The target is a sugar-phosphatase.

Target sequence: MKNIKIIAIDVDGTLLNSKKELTPKVRNAILKAKSAGIKIVIATGRPLSGVEKILTELGLNDQEDQYVVCFGGGVVETTAGNVLFEKKLTYDNYLDLETISLKLGLHFHASAPDRIYTADRDIGDYTLYEANLVNLGISYRTPAEMKDIPIIKCMYVDEKDLLDQKIADHKPFAHLDDKITFTKTAPFYYEANPKGVSKGNALKFLCHKLNLSSENLMAIGDEENDLSMIKLAGVGVAMGNAVPAVKEAAQRVTSDCDHDGVAEAIEKIL

Starting nanobody, numbered sequentially along the chain: DVQLQASGGGSVQAGGSLRLSCVASQNLLLFPNVGWYRQVPGSQRERVALIRARIIKYAGSVEGRFTISRDNAKNSIYLQMNNLKPEDSAVYYCRASRVNQYWGQGTQVTVSS

The predicted pose of the binder on its target:
């Protein structure tokens, strides 16, 4: 049995079931691991504000010695909001990304630590959905007004079929590939992050900060953006609902999110 | 780097009010985490109030009596302190942070019985 000291858990489709709920069984397994001295780390595409309720339900919120990986690895911080690591887009990269959104006719926004910014006069429905999901406000700003705003990531958002159609040809984005990683994180999201941002890289940084190695890490996830942490971890666990690539990369497969798969995975290492 | 200038401290009788101000030398939007801390000699600095994005937190001992706010246009952080008690006497420090932490120089609050 590997000596697990840290468990990284994705949120949607992993920690939460299909109804977006944290079940008592999953909660109790996490509390038991925490009582055994294991660090529980939420690893999410969301900002800290977007997981505050979840952290509170787990007794992990607002603490200097509890950690979260936010923005898909763009930020590593304590749950009290003290940043240990962050990576930002440059203003020039933002301008290029915004210009592409106009040319393709896609809704677009930039995520800063405390707000979502858009130049769209007709704000996209999925920008509104994102803002509500992560408990951030939306501000209208022209591209020129964004010069001094810290931009963690940008997102193209629209209906799945339209989004897929517009991004199928990569040519408009290609000149940015050495600086930006583009990722579908939901059917209606196409995210642009600085090159090198991943949950795996963020967790590698955190393990080092805590004087641990990836051998001490269990990582649990279900989607493409979890691959990096699944591959990194000494015990990589795929959810039963995970995409094939995640299942192929993992050492273990657990039950799906509607059958308490996270609890099952944790109980096997206690 | 940012410099924080705290002011507004002073002496007041119990039950009184004070308003602390903290002016940042540059764009406060760069610092999503802002707060007020206090310290009495011989003790650790304790968090009194925090703003983190749309989340506001207070120490239990001040909840309902103190109000933190920020004005990004004026690069300022405020602490309105009402119904002050002798145990609120301390040096109050403002803080702004993201990757690095920046502290104001402190302002003394003294509450007499």
């Amino acid at each position: 049995m590997k000596n697990i000291k840290i468990i990284a858990i994705d949120v949607d489709g992993t920690l939460l079931n299909s109804k977006k709920e944290l079940t008592p069984k999953v909660r109790n397994a996490i509390l038991k691991a925490k009582s055994a001295g294991i660090k529980i780390v939420i690893a999410t595409g969301r900002p800290l504000s977007g997981v505050e309720k979840i952290l509170t339900e787990l007794g992990l919120n607002d603490q200097e010695d509890q950690y979260v990986v936010c923005f898909g690895g763009g930020v590593v911080e304590t749950t009290a909001g003290n940043v240990l690591f962050e990576k930002k887009l440059t203003y020039d990269n933002y301008l290029d990304l915004e210009t592409i959104s106009l040319k393709l006719g896609l809704h677009f926004h930039a995520s800063a630590p405390d707000r979502i910014y858009t130049a769209d006069r007709d704000i996209g429905d999925y920008t509104l959905y994102e803002a509500n999901l992560v408990n951030l406000g939306i501000s209208y700003r022209t591209p020129a007004e964004m010069k001094d705003i810290p931009i963690i990531k940008c997102m193209y958002v629209d209906e799945k079929d339209l989004l897929d159609q517009k991004i199928a040809d990569h040519k408009p984005f290609a000149h940015l590939d050495d600086k930006i990683t583009f990722t579908k994180t939901a059917p209606f999201y196409y995210e642009a992050n600085p090159k090198g941002v991943s949950k795996g890289n963020a967790l590698k940084f955190l393990c080092h900060k805590l004087n641990l190695s990836s051998e001490n890490l269990m990582a649990i996830g279900d989607e493409e953006n979890d691959l990096s942490m699944i591959k990194l971890a000494g015990v990589g666990v795929a959810m039963g609902n995970a995409v094939p690539a995640v299942k192929e990369a993992a050492q273990r497969v657990t039950s799906d999110c509607d059958h308490d798969g996270v609890a099952e995975a944790i109980e096997k290492i206690l | 780097d940012v410099q924080l200038q705290a002011s507004g401290g002073g002496s007041v009788q119990a039950g009184g009010s004070l308003r602390l101000s903290c002016v940042a030398s540059q764009n406060l939007l760069l610092f999503p985490n802002v707060g007020w801390y206090r310290q009495v000699p011989g003790s650790q600095r304790e968090r009194v109030a925090l703003i983190r994005a749309r989340i506001i937190k207070y120490a239990g001992s001040v909840e309902g009596r103190f109000t933190i706010s920020r004005d990004n246009a004026k690069n300022s952080i405020y602490l309105q302190m009402n119904n002050l008690k002798p145990e609120d006497s301390a040096v109050y420090y403002c803080r702004a942070s993201r990757v690095n932490q920046y502290w104001g120089q402190g302002t003394q609050v003294t509450v007499s019985s």

All structures and binding outcomes here are computational predictions, and none has been measured.

## Variant 1: R52->K/R98->K

In the starting template, binder R52 (CDR2) forms salt bridges with target E52 and D62, packs against L48 and A80, and hydrogen-bonds to the A80 backbone. Binder R98 (CDR3) pairs with target E86, touches P113 and makes a backbone hydrogen bond with V83. The calculation strongly disfavors the double substitution and finds no reliable pose. Both charges are preserved, so arginine's reach or branched hydrogen bonding probably matters at one or both sites.

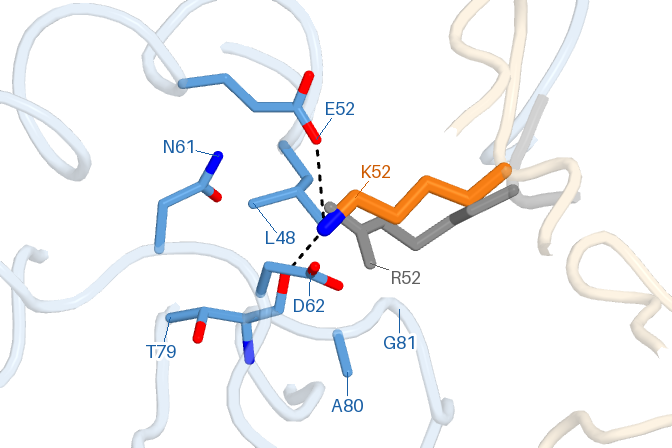
R52->K beside target L48, E52, D62 and A80, with the old side chain gray, the new one orange and target residues blue. The close-ups each come from a single predicted structure, whose polar contacts are dashed; the text goes by what most predictions agree on, which may be fewer bonds.

## Variant 2: I55->T

Binder I55 (CDR2) rests against the helical target residues S49 and E52. Threonine is disfavored, and its placement is uncertain. A smaller, more polar side chain probably covers this surface less well.

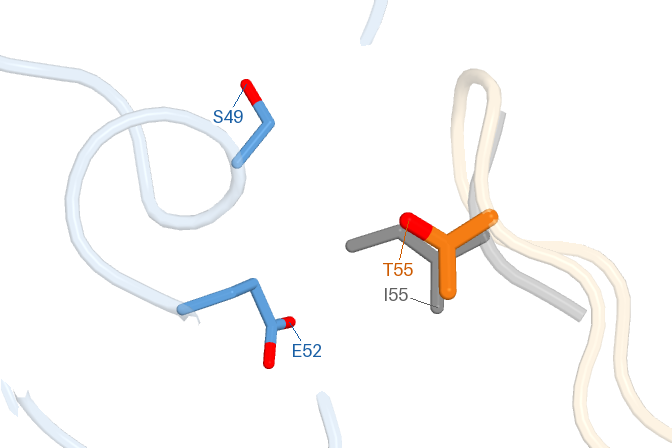
I55->T beside target S49 and E52.

## Variant 3: I55->V/R98->L

This variant shortens binder I55, which lies on target S49 and E52, and neutralizes binder R98, the partner of target E86. It is strongly disfavored, with no dependable binding geometry. Leucine cannot form the salt bridge, although reduced packing by valine may also contribute.

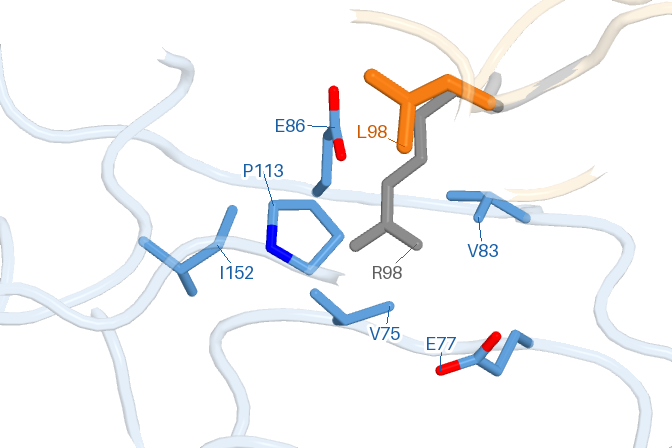
R98->L, overlaid on the template pose, near target V83, E86 and P113.

## Variant 4: R52->Y/V99->P

Binder R52 bridges target E52 and D62, while binder V99 (CDR3) packs against target V83 and E86. The calculation disfavors their replacement and leaves the pose unresolved. Tyrosine gives up the charge pairs and proline constrains the backbone next to binder R98, so either could be responsible.

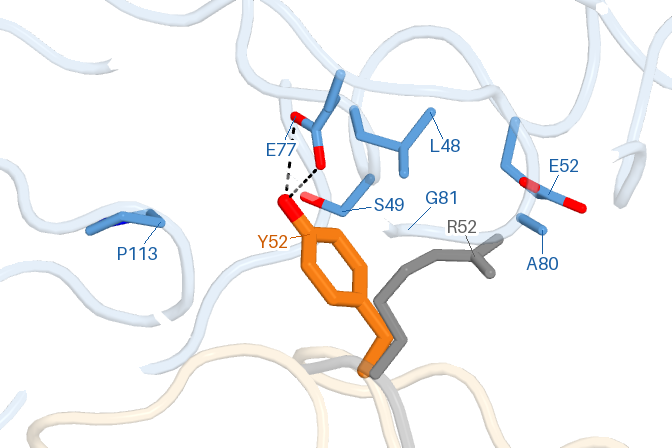
R52->Y near target L48, E52, E77 and G81.

## Variant 5: N33->R/V99->I

Binder N33 (CDR1) hydrogen-bonds to the backbone of target G81, and binder V99 lies against target V83 and E86. Enlarging both is disfavored. No trustworthy pose emerges, but a long arginine may fit poorly where asparagine sits close to the target backbone.

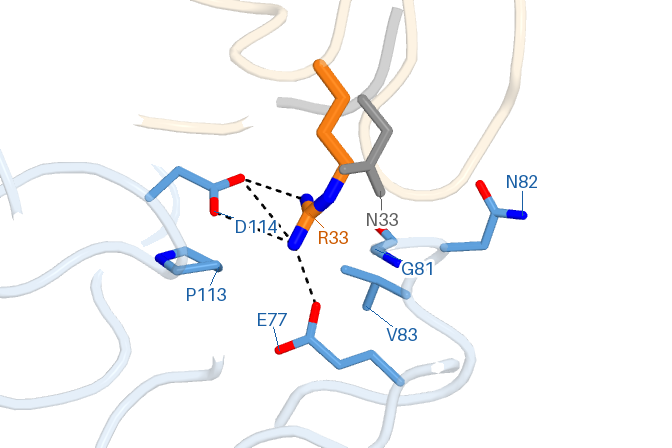
N33->R near target E77, G81 and N82.

## Variant 6: P32->I/L50->F/R98->E/V99->R

Binder P32 (CDR1) packs on target P113 and D114, and binder L50 (CDR2) grazes target D62 and A80. Binder R98 and V99 both contact target E86. Together the substitutions are strongly disfavored, and the complex cannot be modelled with confidence. Repulsion between binder E98 and target E86 is one plausible cause among several.

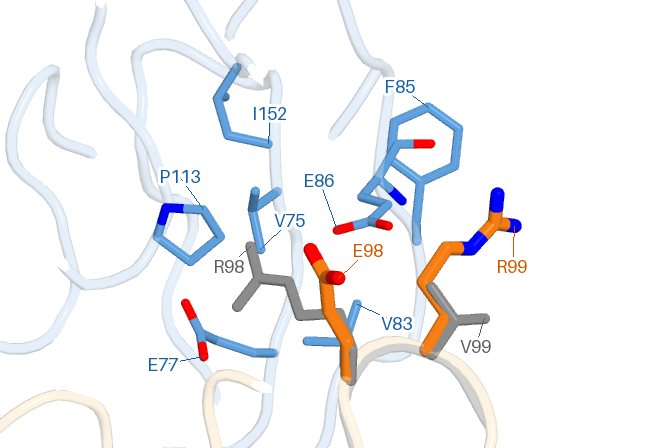
R98->E/V99->R, overlaid on the template pose, near target V83, F85 and E86.

## Variant 7: N33->Q/R95->T

Binder N33 and R95 (CDR3) hydrogen-bond to neighboring target residues, G81 and N82 respectively. This pair is disfavored by the calculation and yields no secure pose. Glutamine may overshoot its partner, and threonine may fall short.

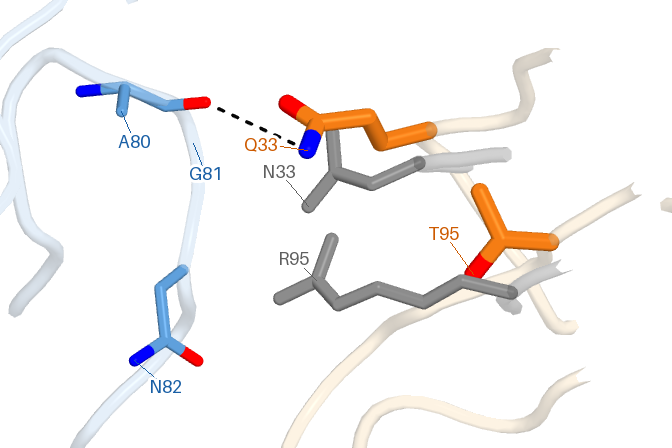
N33->Q/R95->T beside target A80, G81 and N82.

## Variant 8: R52->Y/K57->R

Both substitutions lie in CDR2, where binder R52 pairs with target E52 and D62, and binder K57 with E52 alone. The calculation favors this variant, which becomes the template.

Binder R57 now engages both acids and hydrogen-bonds to the backbone of target T79 and A80. Binder Y52 packs against target L48 and G81 and hydrogen-bonds to E77. Elsewhere, binder R54 gains packing on target N135, while CDR3 loses some on P113 and V83. R57 appears to take over the role of R52, freeing position 52 for an aromatic ring. Variant 4 carried the same tyrosine without this compensation, but its proline clouds the comparison.

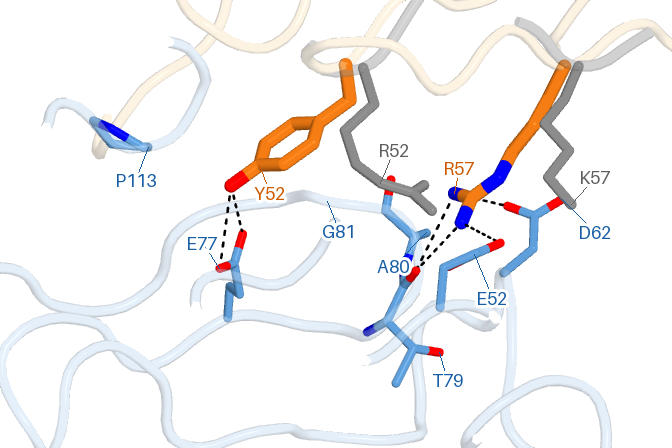
R52->Y/K57->R among target E52, D62, E77, T79, A80 and G81.

## Variant 9: I55->K

Binder I55 still lies against target S49 and E52 in the new template. Lysine is strongly disfavored and gives no credible pose. Despite the nearby acid, the site seems to need nonpolar bulk, in keeping with the threonine result.

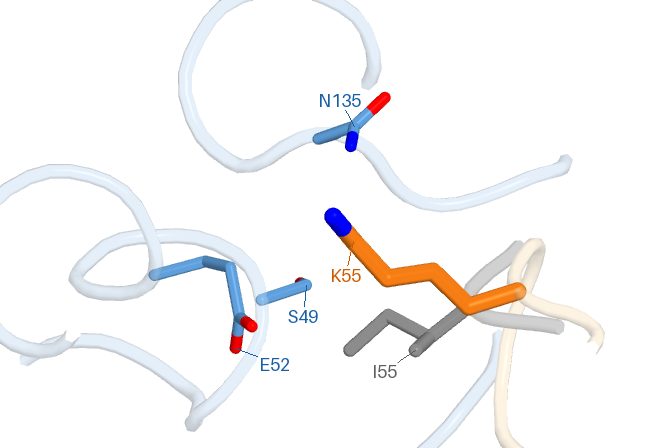
I55->K near target S49, E52 and N135.

## Variant 10: L29->F/I55->L

Binder L29 (CDR1) touches target I149, and binder I55 covers target S49 and E52. These hydrophobic exchanges are favored and are carried forward. F29 and L55 keep the same partners, so the contacts do not explain the gain, though leucine is evidently tolerated at 55.

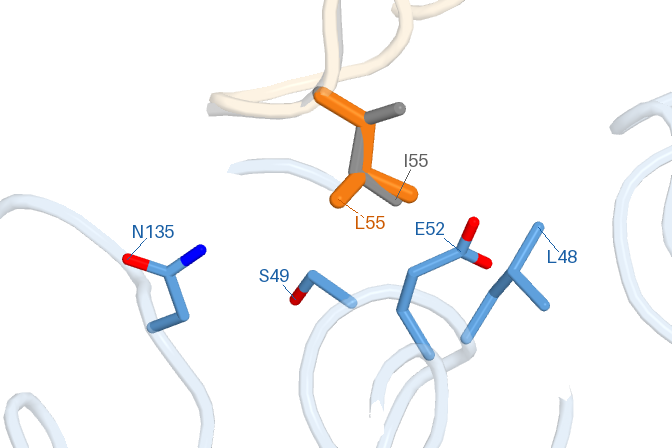
I55->L near target L48, S49 and E52.

## Variant 11: N33->D/R98->F

Binder N33 bonds to the target G81 backbone. Binder R98 pairs with target E86 and packs on P150, but also lies near the like-charged K88. The calculation strongly disfavors the variant and cannot settle on a pose. Aspartate lacks the amide hydrogen-bond donor, and phenylalanine forfeits the salt bridge. These losses may outweigh any relief of repulsion from target K88.

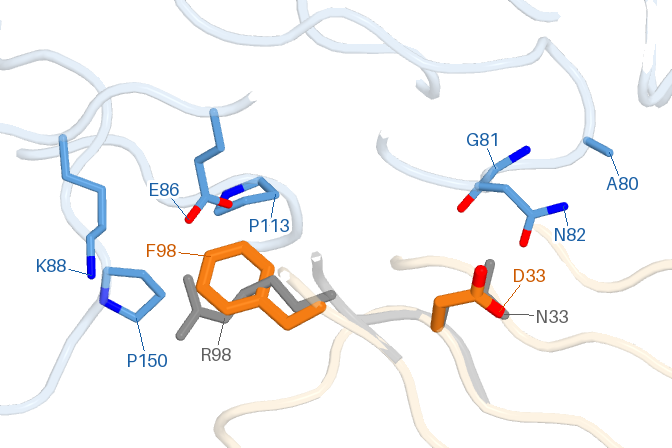
N33->D/R98->F, overlaid on the template pose, near target G81, E86, K88 and P150.

## Variant 12: L30->G

Binder L30 (CDR1) only brushes target D148 and P150. Removing its side chain is favored by the calculation, and G30 enters the template. Its backbone hydrogen-bonds to target D114 and Y117, and binder F29 gains packing on target R141. Glycine's small size and flexibility probably let the loop settle closer to the target.

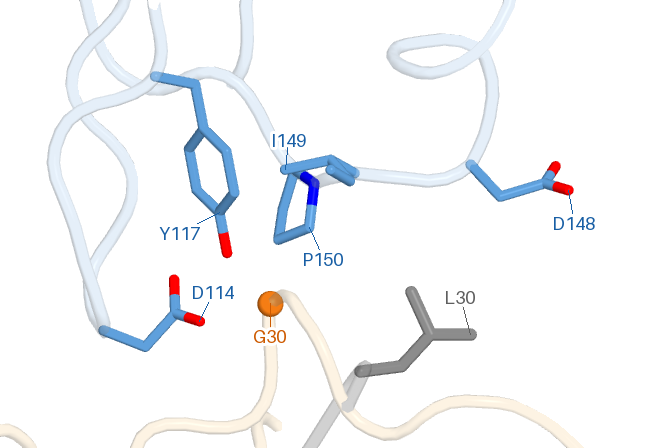
L30->G near target D114, Y117, D148 and P150.

## Variant 13: N33->L/R98->Y

Binder N33 holds the target G81 backbone, and binder R98 pairs with target E86 beside P150. The variant is strongly disfavored, and its orientation remains undetermined. Leucine's side chain cannot hydrogen-bond and tyrosine carries no charge, so the loss of either polar anchor could account for this.

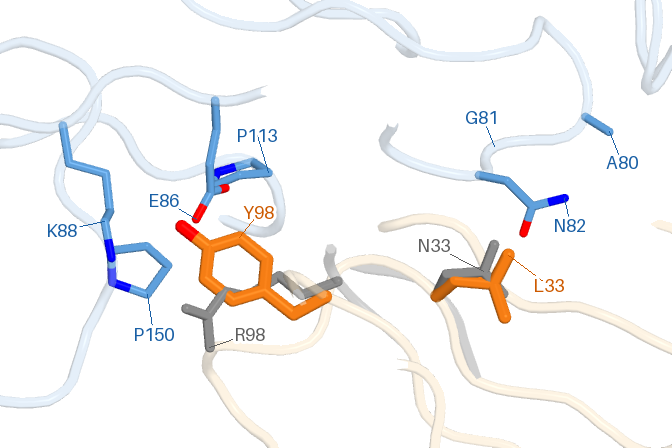
N33->L/R98->Y, overlaid on the template pose, near target G81, E86 and P150.

## Variant 14: F31->L/L50->I

Binder F31 (CDR1) and L50 make only marginal contact, with target D114 and A80 respectively. The calculation disfavors these substitutions. The new residues remain just as peripheral, but binder F29 loses its packing on target I149, hinting at a shift in CDR1.

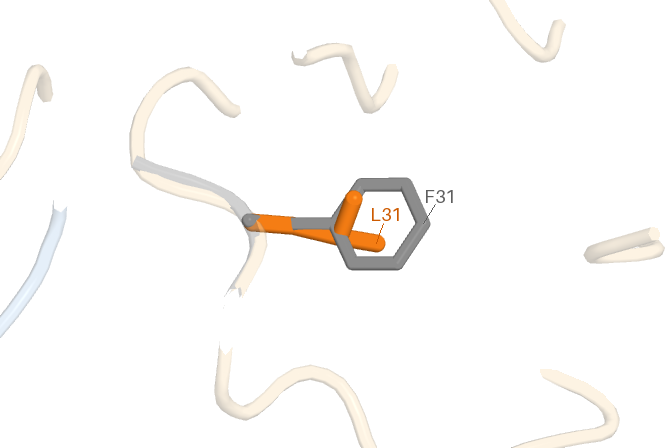
Close-up of F31->L, with no target residue near enough to be drawn.

## Variant 15: F31->K

Here binder F31, at the fringe of target D114, changes alone. Lysine is strongly disfavored. It too hardly reaches D114, so direct contacts offer no explanation. Together with variant 14, this suggests that the aromatic ring supports the shape of CDR1.

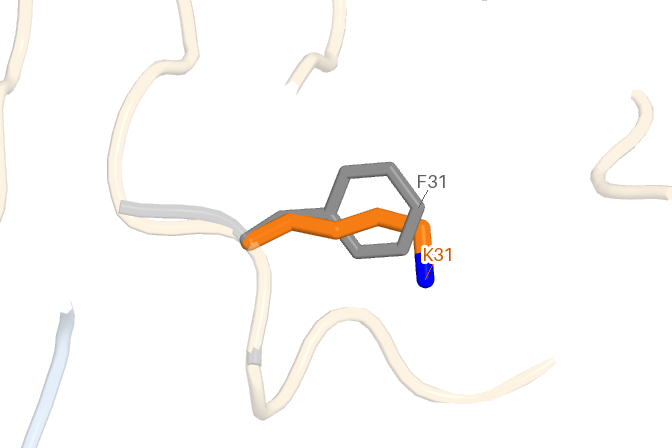
Close-up of F31->K, with no target residue near enough to be drawn.

## Variant 16: F29->L/L50->G/L55->I/S97->T

Binder F29 now packs against target R115, Y117, R141 and I149, and binder L55 against target S49 and E52. Binder L50 and S97 (CDR3) lightly touch target A80 and N82 respectively. The calculation favors the combination, and it is retained.

Positions 29 and 55 regain their starting residues, with L29 touching only target I149 and I55 keeping both partners. G50 makes no persistent contact, and T97 skims target G81 and N82. However, binder N33 gains a hydrogen bond to the target A80 backbone, and binder R98 recovers its backbone bond with target V83. The binder may sit more snugly along this stretch, although no single substitution can be credited.

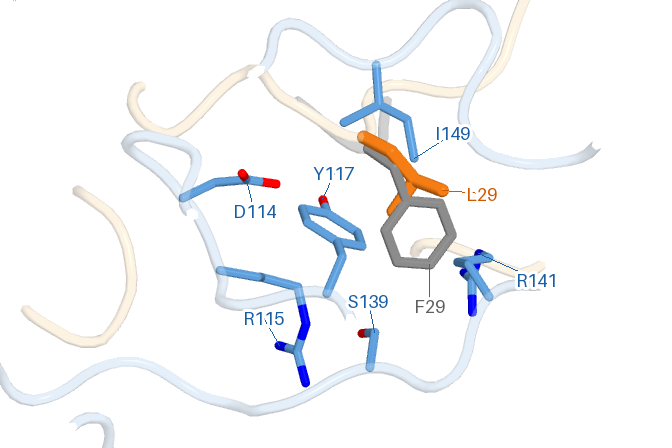
F29->L near target R115, Y117, R141 and I149.

## What the predictions favor

The best design is variant 16, which differs from the start by L30->G/L50->G/R52->Y/K57->R/S97->T. The calculation strongly favors it over the starting nanobody, and its predicted interface is moderately confident.

Final sequence: DVQLQASGGGSVQAGGSLRLSCVASQNLLGFPNVGWYRQVPGSQRERVAGIYARIIRYAGSVEGRFTISRDNAKNSIYLQMNNLKPEDSAVYYCRATRVNQYWGQGTQVTVSS

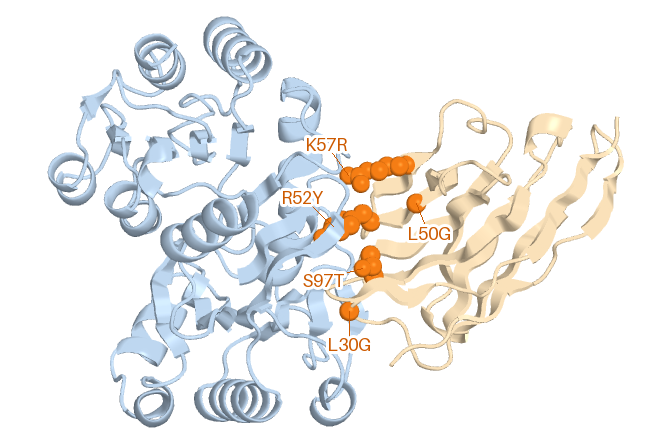
The final complex, with the target pale blue, the binder pale orange and side chains that differ from the start as orange spheres.

The predictions favor a binder that meets the target's acids with arginines: R57 at target E52 and D62, framework R47 at D62, and R98 at E86. With R57 present, they favor tyrosine at 52, which packs on target L48 and bonds to E77. Binder N33 and R95 supply hydrogen bonds along target A80 to N82, and position 55 suits isoleucine or leucine against target S49 and E52. In CDR1, the preferred pattern is a hydrophobic residue at 29 against target I149, glycine at 30 for backbone bonds to target D114 and Y117, and phenylalanine at 31, probably as loop support.

The clearest substitutions to avoid are threonine or lysine at 55 and lysine at 31, each disfavored on its own. Every variant replacing binder R98 or N33 is also disfavored, as is every one replacing V99. These positions change only alongside others, so the predictions support keeping them without establishing their individual contributions.